# A nanobody against a helical face of a Rhodovulum thioesterase

A tryptophan sits among alanines on one helix of a thioesterase from Rhodovulum sp. 12E13, about a turn away from a glutamate and an arginine. This surface was the target for a nanobody that was mutated step by step, each candidate being built on the running best and compared with it. All structures and binding effects described here were predicted by computation, and none was measured.

Target sequence: MQPPGGGGKTMPSHSSSAALAGLPVTFDRAIPPDWTDYNGHMNELHYMEAAARANDRFMEMIGADAAYVAAGRSYFTAENHVCYLREMHGGERLQVTTQVLVGEGKKMLLFHRVLNAAGETCATVESMQLHVDLATRKTCPPDDAVAERLGAWAAAHSALPRPEQAGRGIGAPR

Starting nanobody: DVQLQASGGGSVQAGGSLRLSCVASQNVDSFFTVGWYRQVPGSQRERVALILFDYTVYAGSVEGRFTISRDNAKNSIYLQMNNLKPEDSAVYYCRAFDDTPYWGQGTQVTVSS

Predicted starting complex, target first:
């Protein structure tokens, strides 16, 4: 996991990723040929695959790992909202960063940015996750240790700028 | 056995400064979070400041006046408290968290008007 930037958080900037440079990198790879179409452009499906991998990595970071799931609790994705902003091509380096927008009770709202090597946002994925008991399939709060880790990330990210794409529905104004 | 020993409390006039120290029995980077909490009688402990990796988080009432820091070589965390106000009077506790919380013994801070 990439450590957050040294010296604490700077004030948000209007168009720069500098305010966001300390966000955890939750997925990082070169785009393989089988993620691209005949033109070499990254297929839209694989932006969602990258986001799904980022969700899994973040679950590990808060202690909701394989052992936690084996003990009968997990997070299920209830809703995703995706914006496609820039093309990406095979062979390019892709990174996903994750910002916690909500981390309380049963809810975990993650905002992923898919970045190119220049640090430009190529896609965003807002992912609503709900904590569930796997045996009953009912939503419930997470275990205390997971809740505390998630809450700490949410608190650390609370001063970051609200992502432009967050909270929007398909077809909603602006 | 994680042990945390807090020190640096005392009495000070409003507008003054104090620096709290907390020495851990192990490297402070080994914890998920380290931080400072405070408690006035009859209330729950409230978070004052927290370090998560390179992030620092402050309660709104102390932001701009308090600074949390750590020194991994000395297994220590610090709270520099400037421009102290009477409402900052409390018992201050250092805390480390991994999968369970570990608490230091409290150190009293008293700010007179």
């Amino acid at each position: 996991m990439q450590p957050p930037g040294g010296g604490g958080k700077t004030m948000p900037s209007h168009s720069s990723s500098a305010a966001l440079a300390g966000l955890p990198v939750t997925f990082d790879r070169a785009i393989p040929p089988d993620w691209t179409d005949y033109n070499g452009h990254m297929n839209e499906l694989h932006y969602m695959e990258a986001a799904a991998r980022a969700n899994d990595r973040f679950m590990e970071m808060i202690g909701a790992d394989a052992a936690y799931v084996a003990a009968g609790r997990s997070y299920f994705t209830a809703e995703n909202h995706v914006c496609y902003l820039r093309e990406m091509h095979g062979g390019e380096r892709l990174q996903v960063t994750t910002q916690v927008l909500v981390g309380e009770g049963k809810k975990m709202l993650l905002f992923h940015r898919v970045l190119n090597a220049a640090g430009e946002t190529c896609a965003t994925v807002e992912s609503m996750q709900l904590h569930v008991d796997l045996a009953t399939r009912k939503t419930c709060p997470p275990d205390d240790a997971v809740a505390e880790r998630l809450g700490a990330w949410a608190a650390a990210h609370s001063a970051l700028p609200r992502p432009e794409q967050a909270g929007r529905g398909i077809g909603a104004p602006r | 056995d994680v042990q945390l020993q807090a020190s640096g409390g005392g009495s000070v006039q409003a507008g003054g400064s104090l620096r709290l120290s907390c020495v851990a029995s192990q490297n402070v980077d080994s914890f998920f979070t380290v931080g400072w909490y405070r408690q006035v009688p009859g209330s729950q402990r409230e978070r004052v400041a927290l370090i998560l990796f390179d992030y620092t988080v402050y309660a709104g009432s102390v932001e701009g006046r308090f600074t949390i820091s750590r020194d991994n070589a000395k297994n220590s965390i610090y709270l520099q408290m400037n421009n102290l106000k009477p409402e900052d009077s409390a018992v201050y506790y250092c805390r480390a968290f991994d999968d369970t919380p570990y608490w230091g013994q409290g150190t009293q801070v008293t700010v007179s008007s």

Residues are numbered sequentially along each chain, without an antibody numbering scheme. In the starting model, the nanobody's CDR2 covered target A152, W153, A155, A156 and H157. Its F32, in CDR1, lay against target R149. In CDR3, F97 rested on target A145 and E148, R95 formed a salt bridge with E148, and D98 and D99 paired with R149.

## CDR1 and CDR2 around the target tryptophan

The first candidate, T33Y in CDR1, ranked lower than the starting design. The threonine had only grazed target A152, and with tyrosine there the nanobody could not be placed reliably. A large ring may not fit so near the helix, although no contacts were available to confirm this.

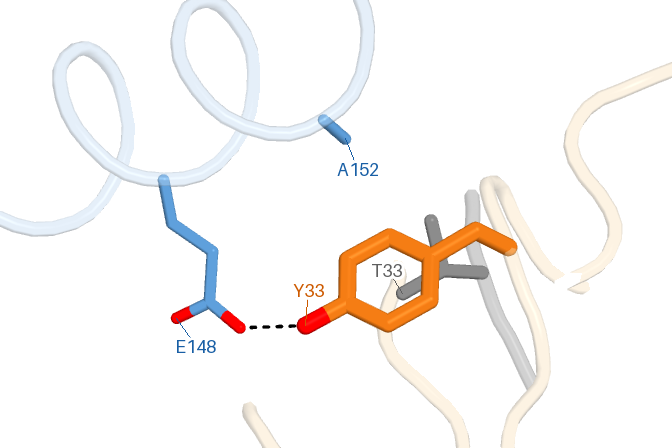
T33Y near target E148 and A152, with the old side chain in gray, the new one in orange and target residues in blue. The close-ups each come from a single predicted structure, whose polar contacts are dashed; the text counts only contacts that most of the models share.

F53E, in CDR2, ranked far higher and became the running best. The phenylalanine had lain against target P4 and W153, whereas the glutamate touched only W153. Elsewhere, binder F32 gained a contact with target A152, and binder D54 lost one with target G6. Glutamate can lay its methylene groups on a ring while its charge stays in water, which may suit a partly exposed position. No new salt bridge appeared, however, and the contacts do not explain so large a gain.

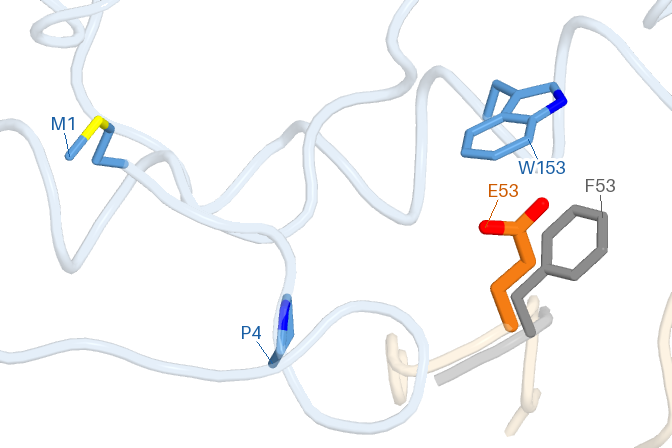
F53E with target M1, P4 and W153.

Y55W, added to F53E, ranked higher again and was also carried forward. In the running best, this CDR2 tyrosine had hydrogen-bonded to target H157 and to the backbone of G22 and L23, while packing against G22, W153, A156 and H157. Tryptophan gave up those hydrogen bonds and the W153 contact, kept the other packing, and added packing against target L23 and L160. Binder F32 also left target A152. The broader ring probably gained more from covering the leucines than it lost with the hydroxyl, since hydrogen bonds near a surface must compete with water.

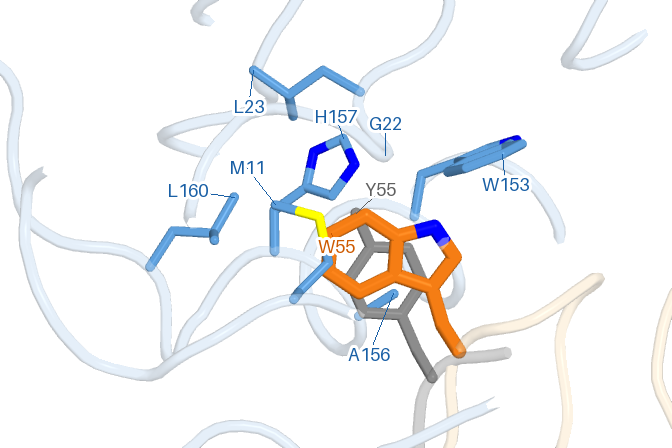
Y55W with target G22, L23, W153, A156, H157 and L160.

The neighboring mutation D54N left the ranking about where it was and was not kept. Neither aspartate nor asparagine held a lasting contact with the target, so the charge here seemed to matter little.

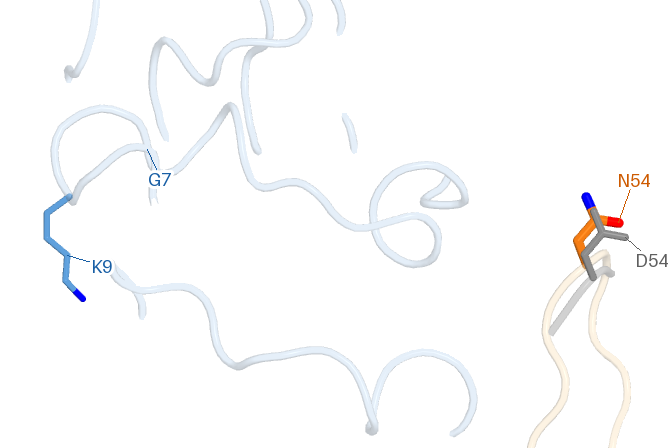
D54N near target G7 and K9.

## CDR3 and the interior of CDR1

D98Q, in CDR3, ranked about level with the running best, which stayed in place. By this stage binder D98 met target R149 through a backbone hydrogen bond rather than its original salt bridge. Glutamine preserved that bond, as might be expected of a contact that did not need the carboxylate.

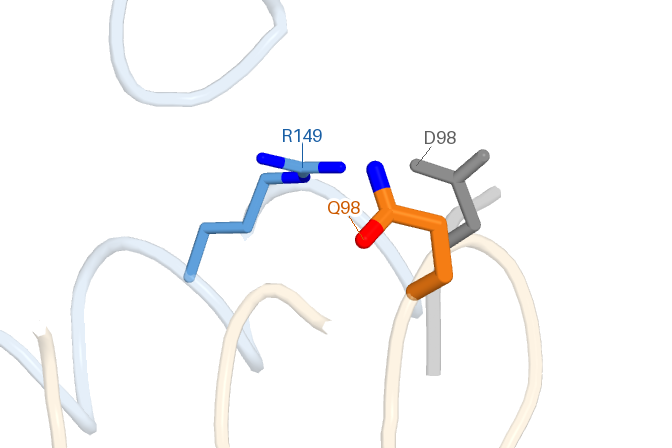
D98Q beside target R149.

With V34I, in CDR1, the ranking again scarcely moved, and valine was retained. Neither side chain engaged the target steadily, so the extra carbon had no evident surface to cover there.

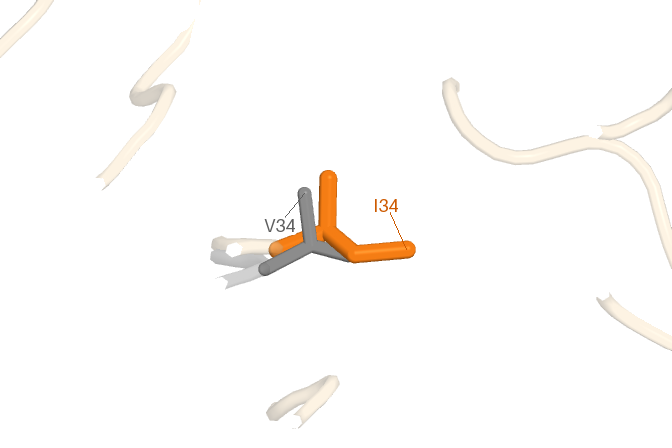
V34I, with no target residue close enough to be drawn.

D98W ranked far lower than the running best. The backbone hydrogen bond to target R149 survived, but the nanobody shifted on the target and binder D99 lost its salt bridge with that arginine. Together with D98Q, this suggested that position 98 could do without its charge but could not take a bulky ring without disturbing its neighbor.

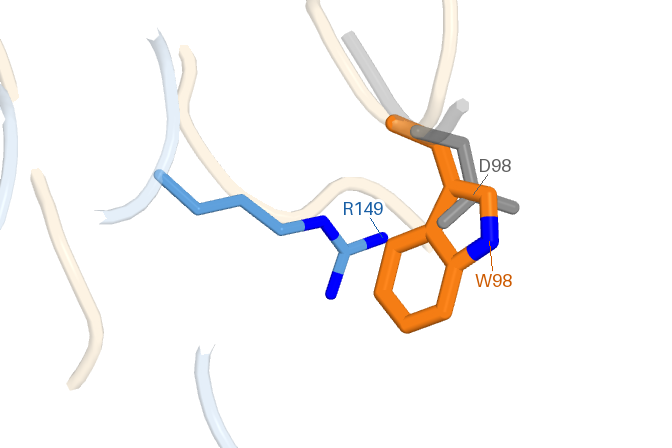
D98W beside target R149.

F97W, also in CDR3, ranked about the same as the running best and was not adopted. Like phenylalanine, tryptophan packed against target A145 and E148, and it also reached R149. Binder F32 picked up target A152, while binder D98 lost its backbone hydrogen bond to R149. These gains and losses may have canceled, leaving either aromatic ring acceptable.

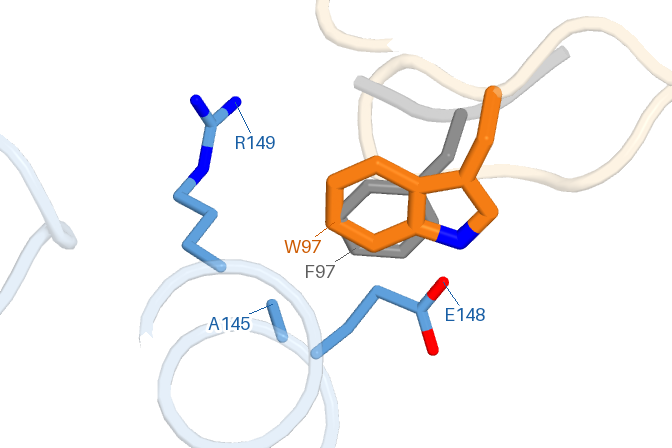
F97W with target A145, E148 and R149.

## Nonpolar side chains along the helix

The CDR1 mutation F32L ranked far lower. In the running best, the phenylalanine spanned target R149 and W153, but leucine reached only R149, and binder F97 lost its contact with target A145 as well. A flat aromatic ring suits both an arginine and a tryptophan as partners, and the shorter, branched leucine apparently could not bridge them.

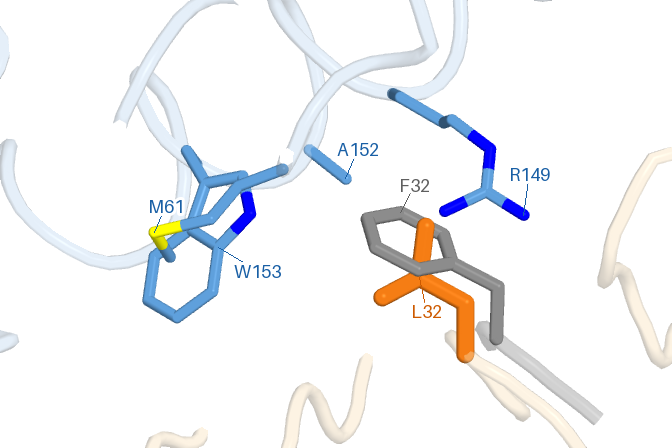
F32L with target M61, R149, A152 and W153.

L52G, in CDR2, also fell far below the running best in rank. The leucine had packed against target A152 and W153, and with glycine no dependable binding arrangement emerged. Removing the side chain probably left a gap over this nonpolar patch, and may have loosened the loop too.

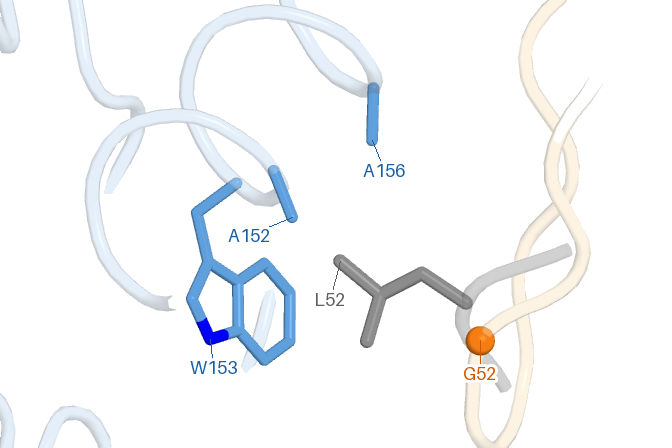
L52G with target A152, W153 and A156.

F32W ranked far lower as well. Tryptophan kept the phenylalanine's contacts with target R149 and W153 and added A152, so the contacts alone did not account for the drop. With both a smaller and a larger residue faring badly, position 32 seemed to need the particular shape of phenylalanine. Touching more of the target did not guarantee a better fit.

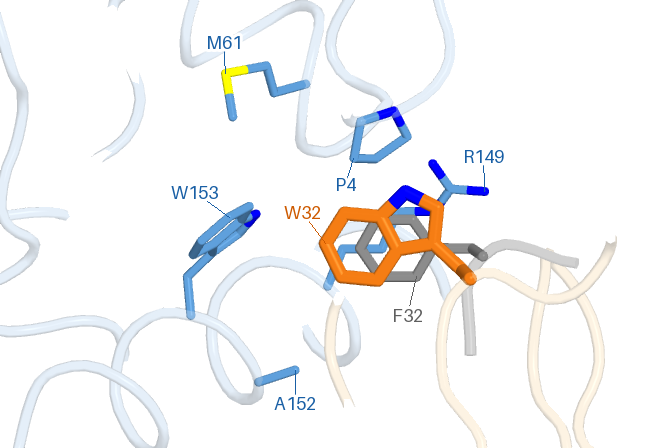
F32W with target P4, M61, R149, A152 and W153.

Returning to CDR3, F97M produced a candidate that ranked far lower. Methionine stayed against target E148 but lost the phenylalanine's contact with A145, while binder F32 gained target A152. Since tryptophan had been tolerated here, the likely requirement was a broad, rigid ring, which a slender and flexible chain could not imitate.

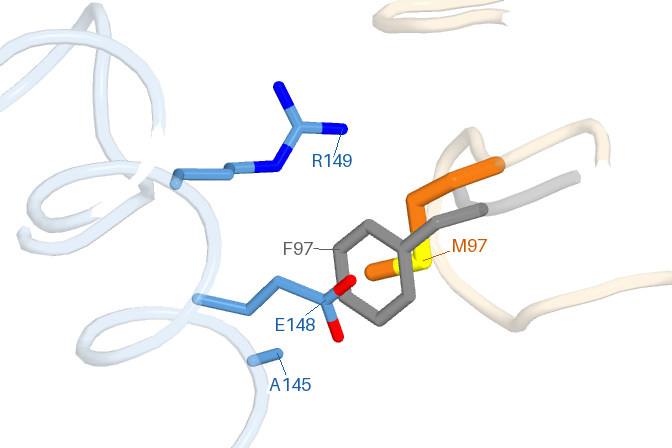
F97M with target A145, E148 and R149.

## CDR2 over the target alanine and N-terminal loop

T56I made little difference to the ranking and was left out. The threonine had touched target P4, whereas isoleucine made no persistent contact. That contact with the target's N-terminal loop therefore appeared to contribute little.

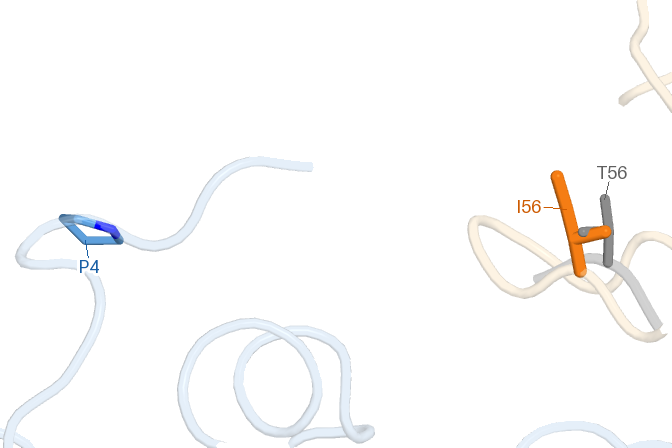
T56I near target P4.

L52N ranked far lower than the running best. Asparagine held neither of the leucine's contacts with target A152 and W153, and the nanobody settled in a different position. Binder E53 left target W153, and binder W55 left target G22 and H157. New contacts formed, from binder F32 and W55 to target A152 and from binder D54 to target W153, but evidently did not compensate. Asparagine is close to leucine in size, so its polar amide was the probable mismatch.

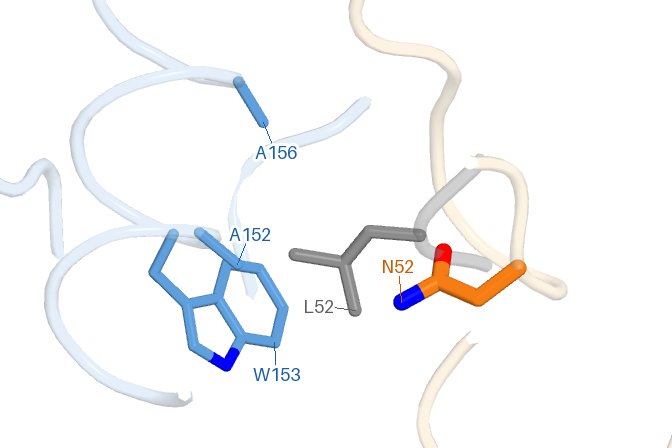
L52N with target A152, W153 and A156.

L52V ranked lower too, though less severely. Valine kept the contact with target A152 but no longer reached W153. The nanobody again shifted, and binder F32 came to touch A152. Read together, the glycine, asparagine and valine candidates suggested that position 52 needed both nonpolar character and enough length to reach the target tryptophan.

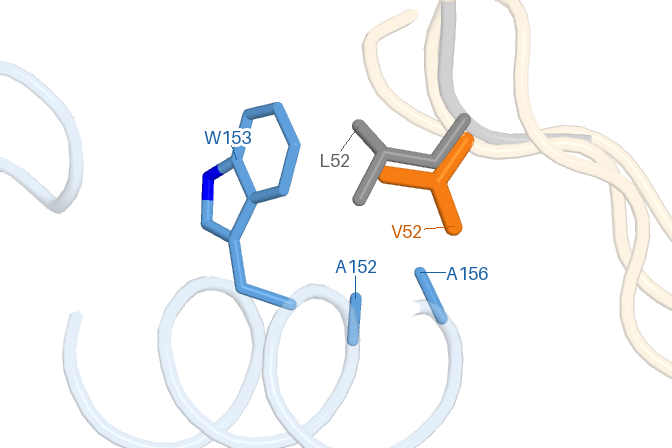
L52V with target A152, W153 and A156.

The nearby mutation L50P ranked far lower. Leucine had rested on target A152, while proline made no steady contact. The nanobody moved, binder F32 gained target A152, and binder D98 lost its backbone hydrogen bond to target R149. Proline restricts the backbone and lacks an amide hydrogen, so distortion at the start of CDR2 may have added to the cost of the lost packing.

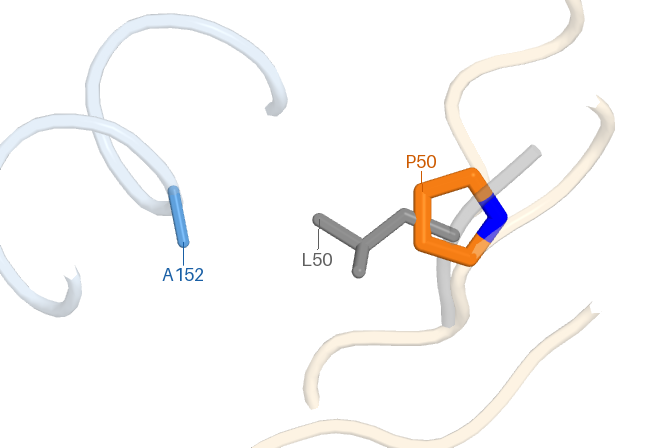
L50P beside target A152.

## CDR3 at the target arginine

D99A ranked lower than the running best. The aspartate had formed a salt bridge with target R149, whereas alanine merely brushed target A145. Unlike the charge at position 98, this one appeared to contribute to predicted binding.

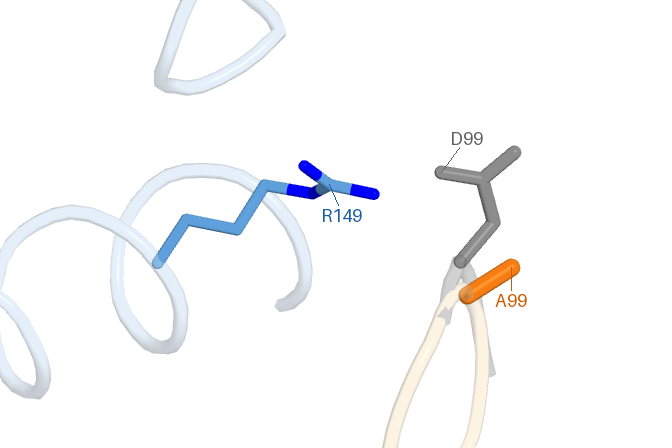
D99A near target R149.

## The complete interface

The best design overall carried F53E/Y55W. It ranked far higher than the starting nanobody, and its interface was predicted with confidence.

Final nanobody: DVQLQASGGGSVQAGGSLRLSCVASQNVDSFFTVGWYRQVPGSQRERVALILEDWTVYAGSVEGRFTISRDNAKNSIYLQMNNLKPEDSAVYYCRAFDDTPYWGQGTQVTVSS

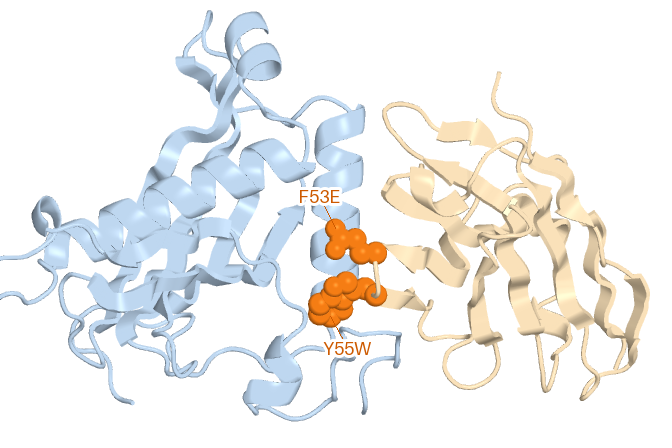
The final complex, with the target in pale blue, the nanobody in pale orange and the side chains that differ from the start as orange spheres.

The predictions favored a closely fitted nonpolar cover for target A152 and W153, supplied by leucines at binder positions 50 and 52 and by phenylalanine at 32, which also lay against target R149. Beside W153, glutamate was strongly preferred to phenylalanine at binder position 53, for reasons that remained unclear. Tryptophan was favored at 55, where it reached target L23 and L160. At the charged end of the site, the predictions favored an aromatic ring at binder position 97 over target A145 and E148, and an acidic residue at 99 to pair with R149. Binder R95 paired with target E148 and binder V57 covered target A155 and A156, though neither was varied.

Modest substitutions at binder positions 34, 54, 56 and 98 brought no predicted advantage. The changes to avoid, by these predictions, were bulky rings at 33 or 98, leucine or tryptophan at 32, proline at 50, a shorter or polar residue at 52, methionine at 97, and loss of the charge at 99.